User: The target is an HTH arsR-type domain-containing protein: MDSFEALADPTRRAIVERLWTGDELTAGALAHAFPTISRPAVSKHLRVLRAAGVVRVRSHGRRRLYALDARGVAEIDAWLERYRAGWQGRFTLLRGVA
The starting design is an 84-residue minibinder: MLEKFKEYIIREFQEILEEMKEDFKAVIKANLKGEEAKILAKAAIEDAKAIMKRLMKLGFNDEQQKAMKKIYEEFKKEVEAIVQ

This is the structural model for those sequences.
């Protein structure tokens, strides 16, 4: 699952927005911020976001702290750059044939 | 914030399409063939639409969606005019 699919879900976007402030939060703290969602559901969303590289986790003692991961932003930017480069290459070849 | 990132993405989308449009004009001037130009234009328009649709998964608000659609529609119109 890539960053686009990970961010297609409104709940996952809300979690990312909460982390965008720069805070590092436990799954419990995030679950408290989203009271309509169970703690297991929040943990599942965090696993999806982590697998896509949108959030990172580190250990501080026995606690796991989640934060934004720049890799998720970089993946989206790299995806856009591939389109730019692909078309630039196609146009270069067409000019060269002339 | 996440809104700054989404605004950056809209700017990148606009810039990519502007670059494609200008490169497309240059290629047509230098190496124009009627049927090949139309095939290239169709591919460019389809890619621009696919890019826009995938970016929409990032959860843009109504005003942002309108901006992206306007960028796409202006690109499509200009490219179609070039190959007519």
């Amino acid at each position: 699952m890539d960053s686009f699919e990970a961010l297609a879900d409104p709940t996952r976007r809300a979690i990312v927005e909460r982390l965008w402030t720069g805070d590092e939060l436990t799954a419990g703290a995030l679950a408290h911020a989203f009271p309509t969602i169970s703690r297991p559901a929040v943990s599942k969303h965090l696993r999806v976001l982590r697998a896509a590289g949108v959030v990172r986790v580190r250990s501080h003692g026995r606690r796991r702290l989640y934060a934004l991961d720049a890799r998720g932003v970089a993946e989206i930017d790299a995806w856009l750059e591939r389109y730019r480069a692909g078309w630039q290459g196609r146009f270069t070849l067409l000019r060269g044939v002339a | 914030m996440l809104e700054k990132f989404k605004e950056y993405i809209i700017r990148e989308f606009q810039e990519i399409l502007e670059e494609m449009k200008e490169d497309f004009k240059a290629v047509i001037k230098a190496n124009l063939k009627g049927e090949e130009a139309k095939i290239l234009a169709k591919a460019a328009i389809e890619d621009a639409k696919a890019i826009m649709k995938r970016l929409m998964k990032l959860g843009f608000n109504d005003e942002q969606q309108k901006a992206m659609k306007k960028i796409y529609e202006e690109f499509k119109k200009e490219v179609e005019a070039i190959v007519q």
Where do they meet?

Reply: The binder's first two helices cover a mostly helical, hydrophobic surface that includes the target's Phe4, Trp79, Tyr83, Trp87 and Phe91, while its N-terminus lies against the target's Trp20. Every structure and binding effect here is computed rather than measured.

User: If the binder carried E12Q and I51E, would its binding get stronger?

Reply: No, predicted binding stays about the same, so the starting design remains the current lead. Binder position 12 loses a salt bridge to the target's Arg84 but also escapes the like charge of its Asp77. The binder's Glu51 trades packing on the target's Trp79 for a hydrogen bond to it. Gains and losses may cancel.

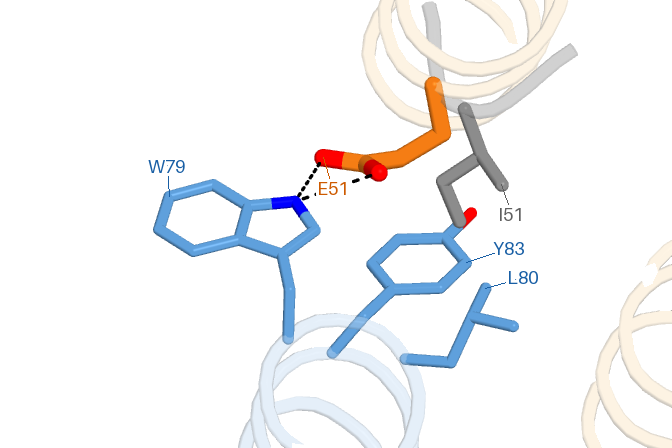
I51E beside the target's Trp79 and Tyr83, with the old side chain gray, the new one orange and target residues blue. Throughout, dashed lines are the polar contacts of just the one model drawn; some don't hold up in repeat predictions, and the text doesn't count them.

User: Could M20E and A44V give the binder a tighter hold?

Reply: No, a looser hold is predicted, and both are dropped. The binder's Met20 and Ala44 originally rest against the target's Trp87, with Met20 also reaching Phe91. The new design cannot be placed reliably, so a buried charge or crowding is only a possible explanation.

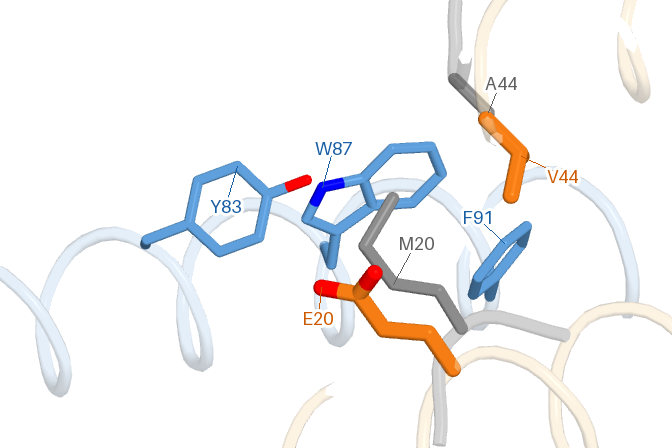
M20E and A44V near the target's Trp87 and Phe91.

User: I only have budget for designs that improve binding. Does I16L with A26D and R54K qualify?

Reply: It qualifies; predicted binding goes up, making this the current lead. The binder's Asp26 forms a salt bridge to the target's Arg95, where alanine has no steady contact. Lys54 preserves arginine's contacts, and Leu16 keeps the target's Arg84 but leaves its Leu80. The new charge pair may help, though no mutation is tested alone.

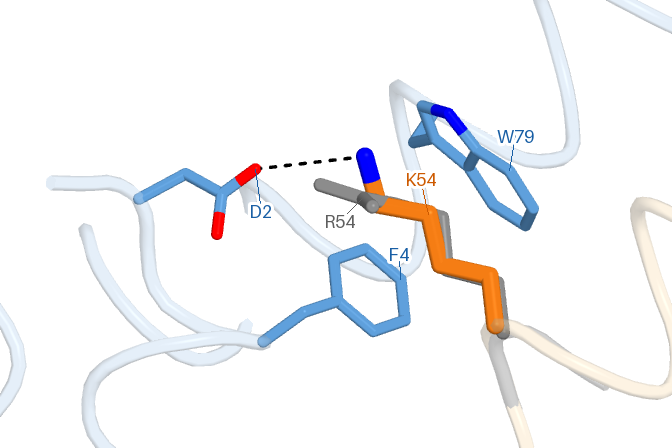
R54K with the target's Asp2, Phe4 and Trp79.

User: In what direction, if any, would F24D and K54F move binding?

Reply: Sharply downward, by prediction, so neither is kept. No trustworthy arrangement of the complex emerges. Plausibly, aspartate is a poor replacement for the ring touching the target's Phe91, while losing the binder's Lys54 removes a salt bridge to the target's Asp2.

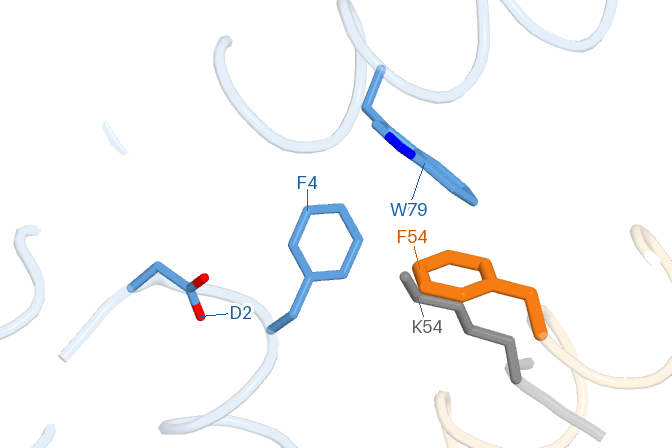
K54F with the target's Asp2, Phe4 and Trp79.

User: With Y8H and D23G, would binding get stronger?

Reply: Yes, it is predicted to strengthen, and both join the current lead. The binder's His8 retains the hydrogen bond to the target's Asp77, while Gly23 only grazes its Phe91. Binder positions 23 and 26 both lose salt bridges to the target's Arg95, and Leu16 gains contact with its Tyr83. These changes don't readily explain the improvement.

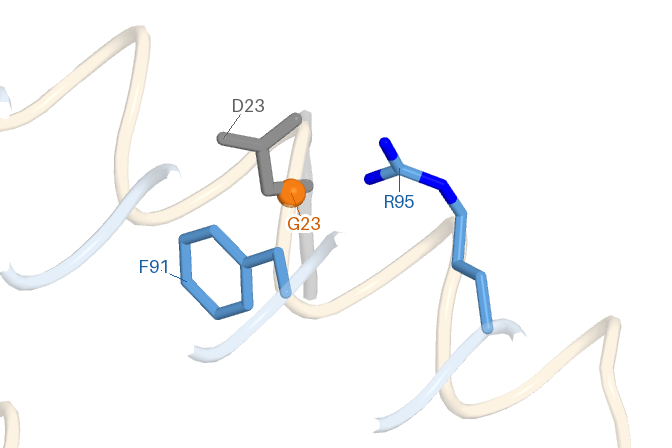
D23G near the target's Phe91 and Arg95.

User: Could L16E, A30L and K57R tighten the hold?

Reply: No, the modelled hold is looser, and the current lead stands. The binder's Glu16 adds a hydrogen bond to the backbone of the target's Arg84, Leu30 settles against its Arg95, and Arg57 stays peripheral. Stripping water from a carboxylate where leucine sat beside the target's Tyr83 may cost more than those contacts repay.

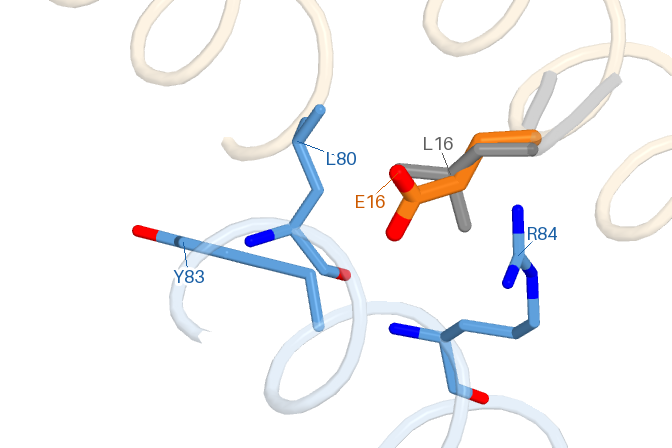
L16E among the target's Leu80, Tyr83 and Arg84.

User: Does a design with K4S and K6G qualify for my budget?

Reply: It does; computed binding rises, and both carry forward. Neither binder lysine has a steady target contact. Now the backbones of the binder's Gly6 and Glu3 hydrogen-bond to the target's Glu17 and Trp20, respectively, and Ser4 brushes both. The binder's Phe5 shifts from the target's Val73 toward Leu7 and Arg13. Glycine's flexibility may let this end resettle.

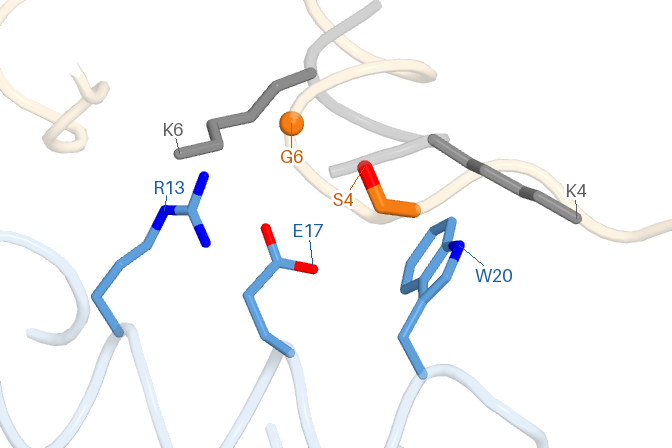
K6G and K4S near the target's Arg13, Glu17 and Trp20.

User: Which way, if any, would I9L and I51L move binding?

Reply: Steeply downward in the prediction, so both are discarded. The binder's Leu9 still skims the target's Ile76, and Leu51 still meets its Trp79 and Tyr83. The contacts don't explain the drop, though different side-chain branching might disturb the binder's own packing.

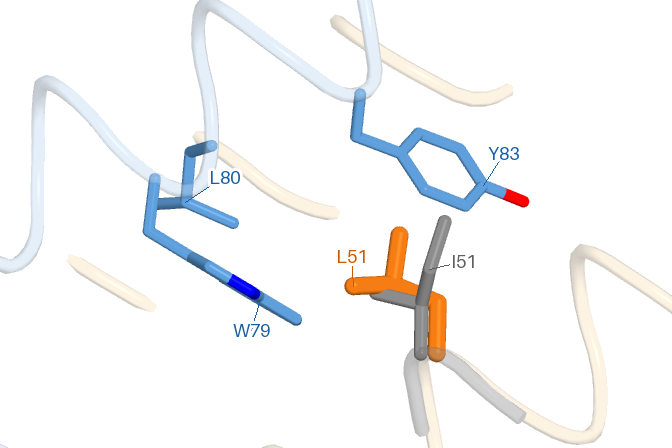
I51L beside the target's Trp79, Leu80 and Tyr83.

User: If the binder carried E12V and A30L, would it bind more strongly?

Reply: No, expected binding is about the same, and neither is adopted. The binder's Val12 exchanges a salt bridge with the target's Arg84 for hydrophobic contact with its Leu80, perhaps an even trade. Leu30 lies against the target's Arg95, as alanine already does in the current lead.

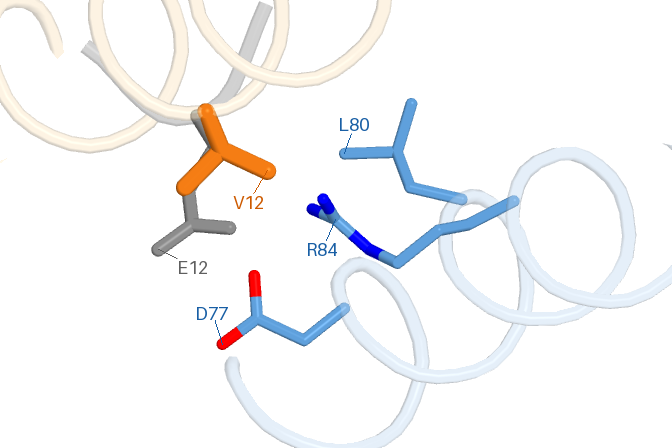
E12V near the target's Asp77, Leu80 and Arg84.

User: Could E3R and H8M give a tighter hold?

Reply: No, the predicted hold stays similar, leaving the current lead unchanged. The backbone hydrogen bond to the target's Trp20 passes from binder position 3 to Leu2, and Met8 leans on that ring as histidine does. This end seems to have alternative ways of engaging it.

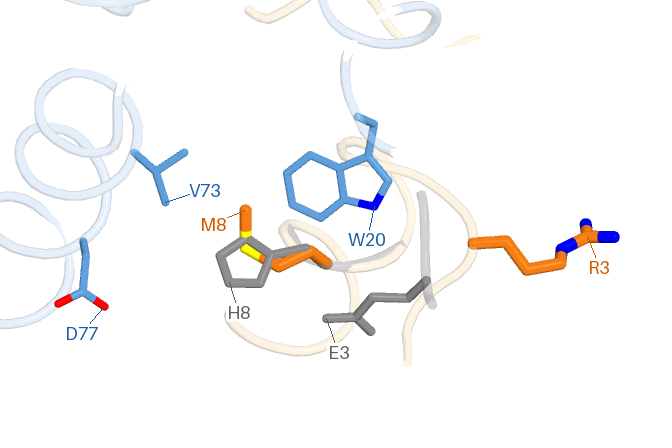
H8M and E3R with the target's Trp20, Val73 and Asp77.

User: Would G59S with Q64E earn a place in my budget?

Reply: It would; predicted binding goes up, and this becomes the current lead. Both binder positions previously have little or no target contact. Ser59 now hydrogen-bonds to the backbone of the target's Leu7, Ala8 and Asp9, and through its own backbone to Arg13. The binder's Glu64 forms a salt bridge with that arginine, despite approaching the target's Glu17. Together they appear to extend the interface.

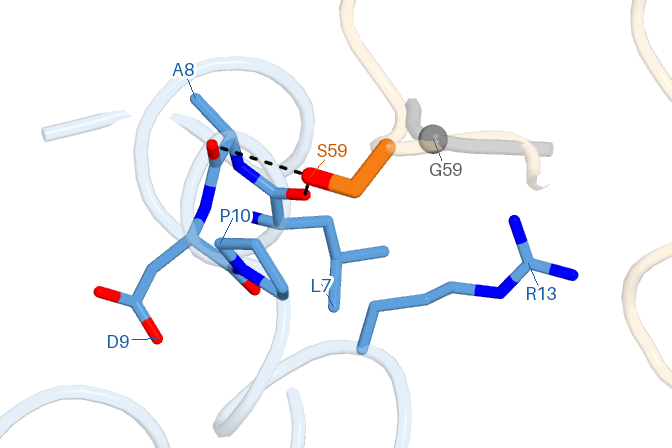
G59S beside the target's Leu7, Ala8, Asp9 and Arg13.

User: In what direction, if any, would E19D, A30T and M52L move binding?

Reply: No direction; computed binding stays put, as does the current lead. The binder's Asp19 keeps the salt bridge to the target's Arg84, Thr30 eases away from its Arg95, and position 52 still has no steady target contact. Contacts gained elsewhere bring no evident benefit.

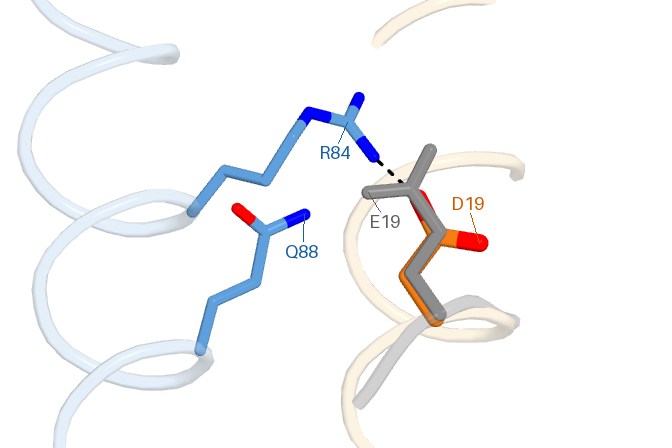
E19D near the target's Arg84 and Gln88.

User: Would binding get stronger with E19K and L32M?

Reply: No, it is predicted to stay about level, so neither is kept. Reversing the charge at binder position 19 removes the salt bridge to the target's Arg84, while Met32 makes fuller contact with its Leu94. Either these offset each other or that bridge may matter little.

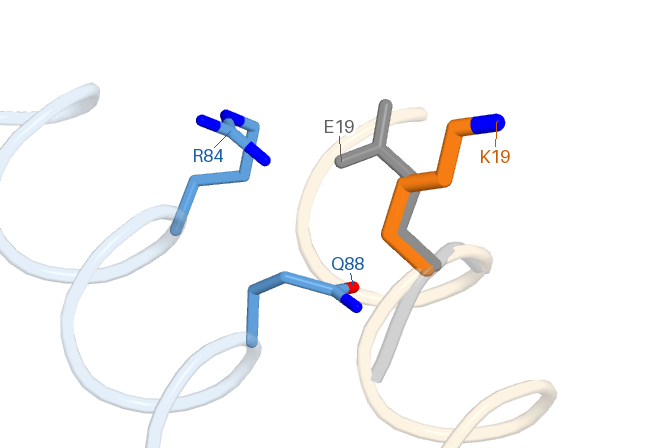
E19K near the target's Arg84 and Gln88.

User: Might S4T and A44M tighten the hold?

Reply: No, the modelled hold is similar, and the current lead stays. The binder's Thr4 remains marginal, while Met44 keeps the target's Trp87 and also reaches its Phe91. There seems to be room for a long, flexible side chain, but little reward.

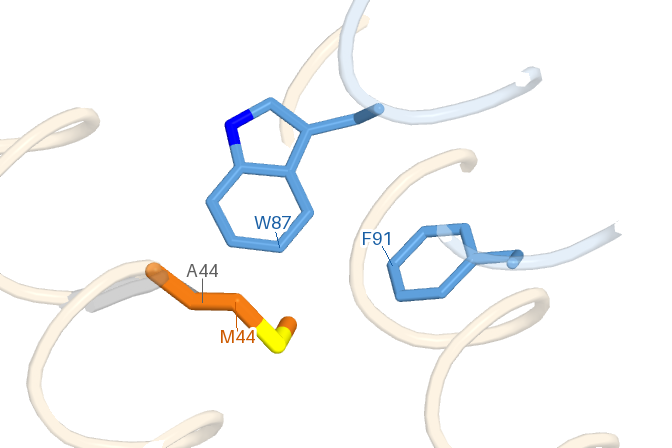
A44M beside the target's Trp87 and Phe91.

User: On the same budget, does L58T with S59Y qualify?

Reply: It doesn't; predicted binding is flat, and both are set aside. The binder's Thr58 loses leucine's contact with the target's Ile76. Tyr59 gives up serine's side-chain hydrogen bonds but bonds backbone to backbone with the target's Leu7 and covers its Ala8, Asp9 and Pro10, which may compensate.

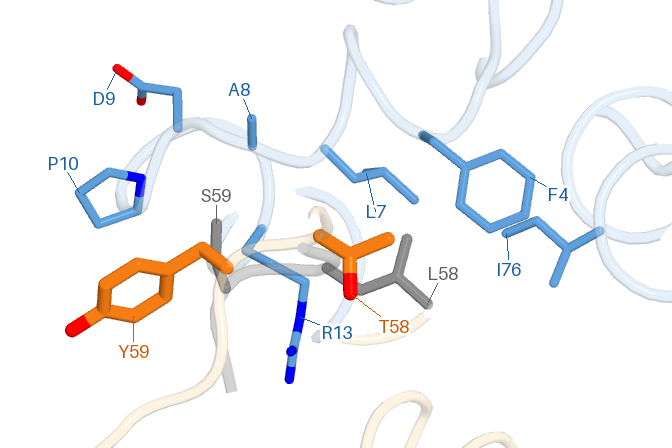
S59Y and L58T with the target's Phe4, Leu7, Pro10, Arg13 and Ile76.

User: Which way, if any, would D26F and E64V move binding?

Reply: Far downward, according to the prediction, so neither carries forward. The binder's Phe26 gains packing against the target's Arg95, but Val64 loses the salt bridge to its Arg13. The binder's Phe5 also leaves that arginine, and Ser59 loses its bond to the target's Leu7. Disruption around Arg13 is a plausible cause, although D26F could contribute.

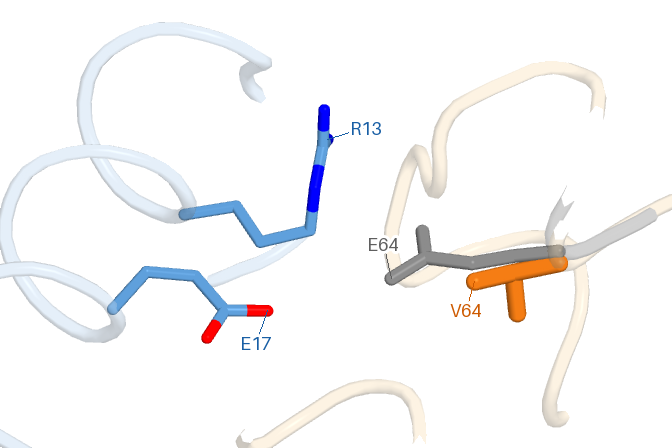
E64V near the target's Arg13 and Glu17.

User: Which design is best overall?

Reply: The one combining K4S, K6G, Y8H, I16L, D23G, A26D, R54K, G59S and Q64E: MLESFGEHIIREFQELLEEMKEGFKDVIKANLKGEEAKILAKAAIEDAKAIMKKLMKLSFNDEEQKAMKKIYEEFKKEVEAIVQ
It is predicted to bind far better than the start, with a confidently modelled interface.

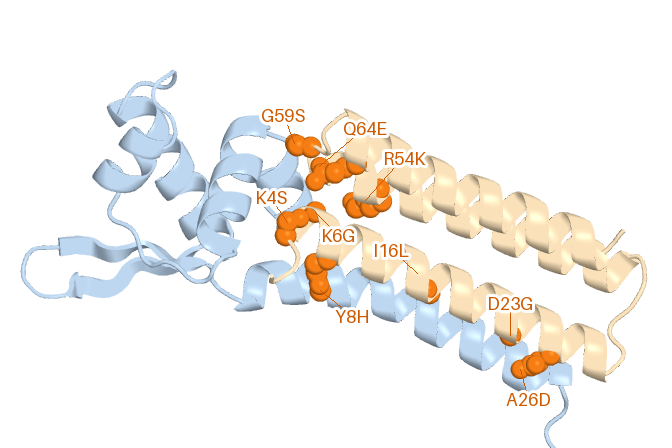
The final complex, with the target pale blue, the binder pale orange and side chains that differ from the start as orange spheres.

User: What does this target want from a binder?

Reply: The predictions favor a hydrophobic face, with the binder's Met20, Phe24, Val27 and Leu40 around the target's Trp87 and Phe91, and its Ile51, Leu55 and Leu58 along the target's Phe4, Trp79 and Tyr83. They also favor small residues flanking the binder's Phe5 and, near the target's Arg13, a hydrogen-bonding residue at binder position 59 and an acidic one at 64. Binder positions 12 and 19 appear more forgiving.

They disfavor designs with acids at binder positions 16, 20 or 24, leucine at both 9 and 51, or D26F paired with E64V. Because these mutations come in groups, each single-position preference remains an inference.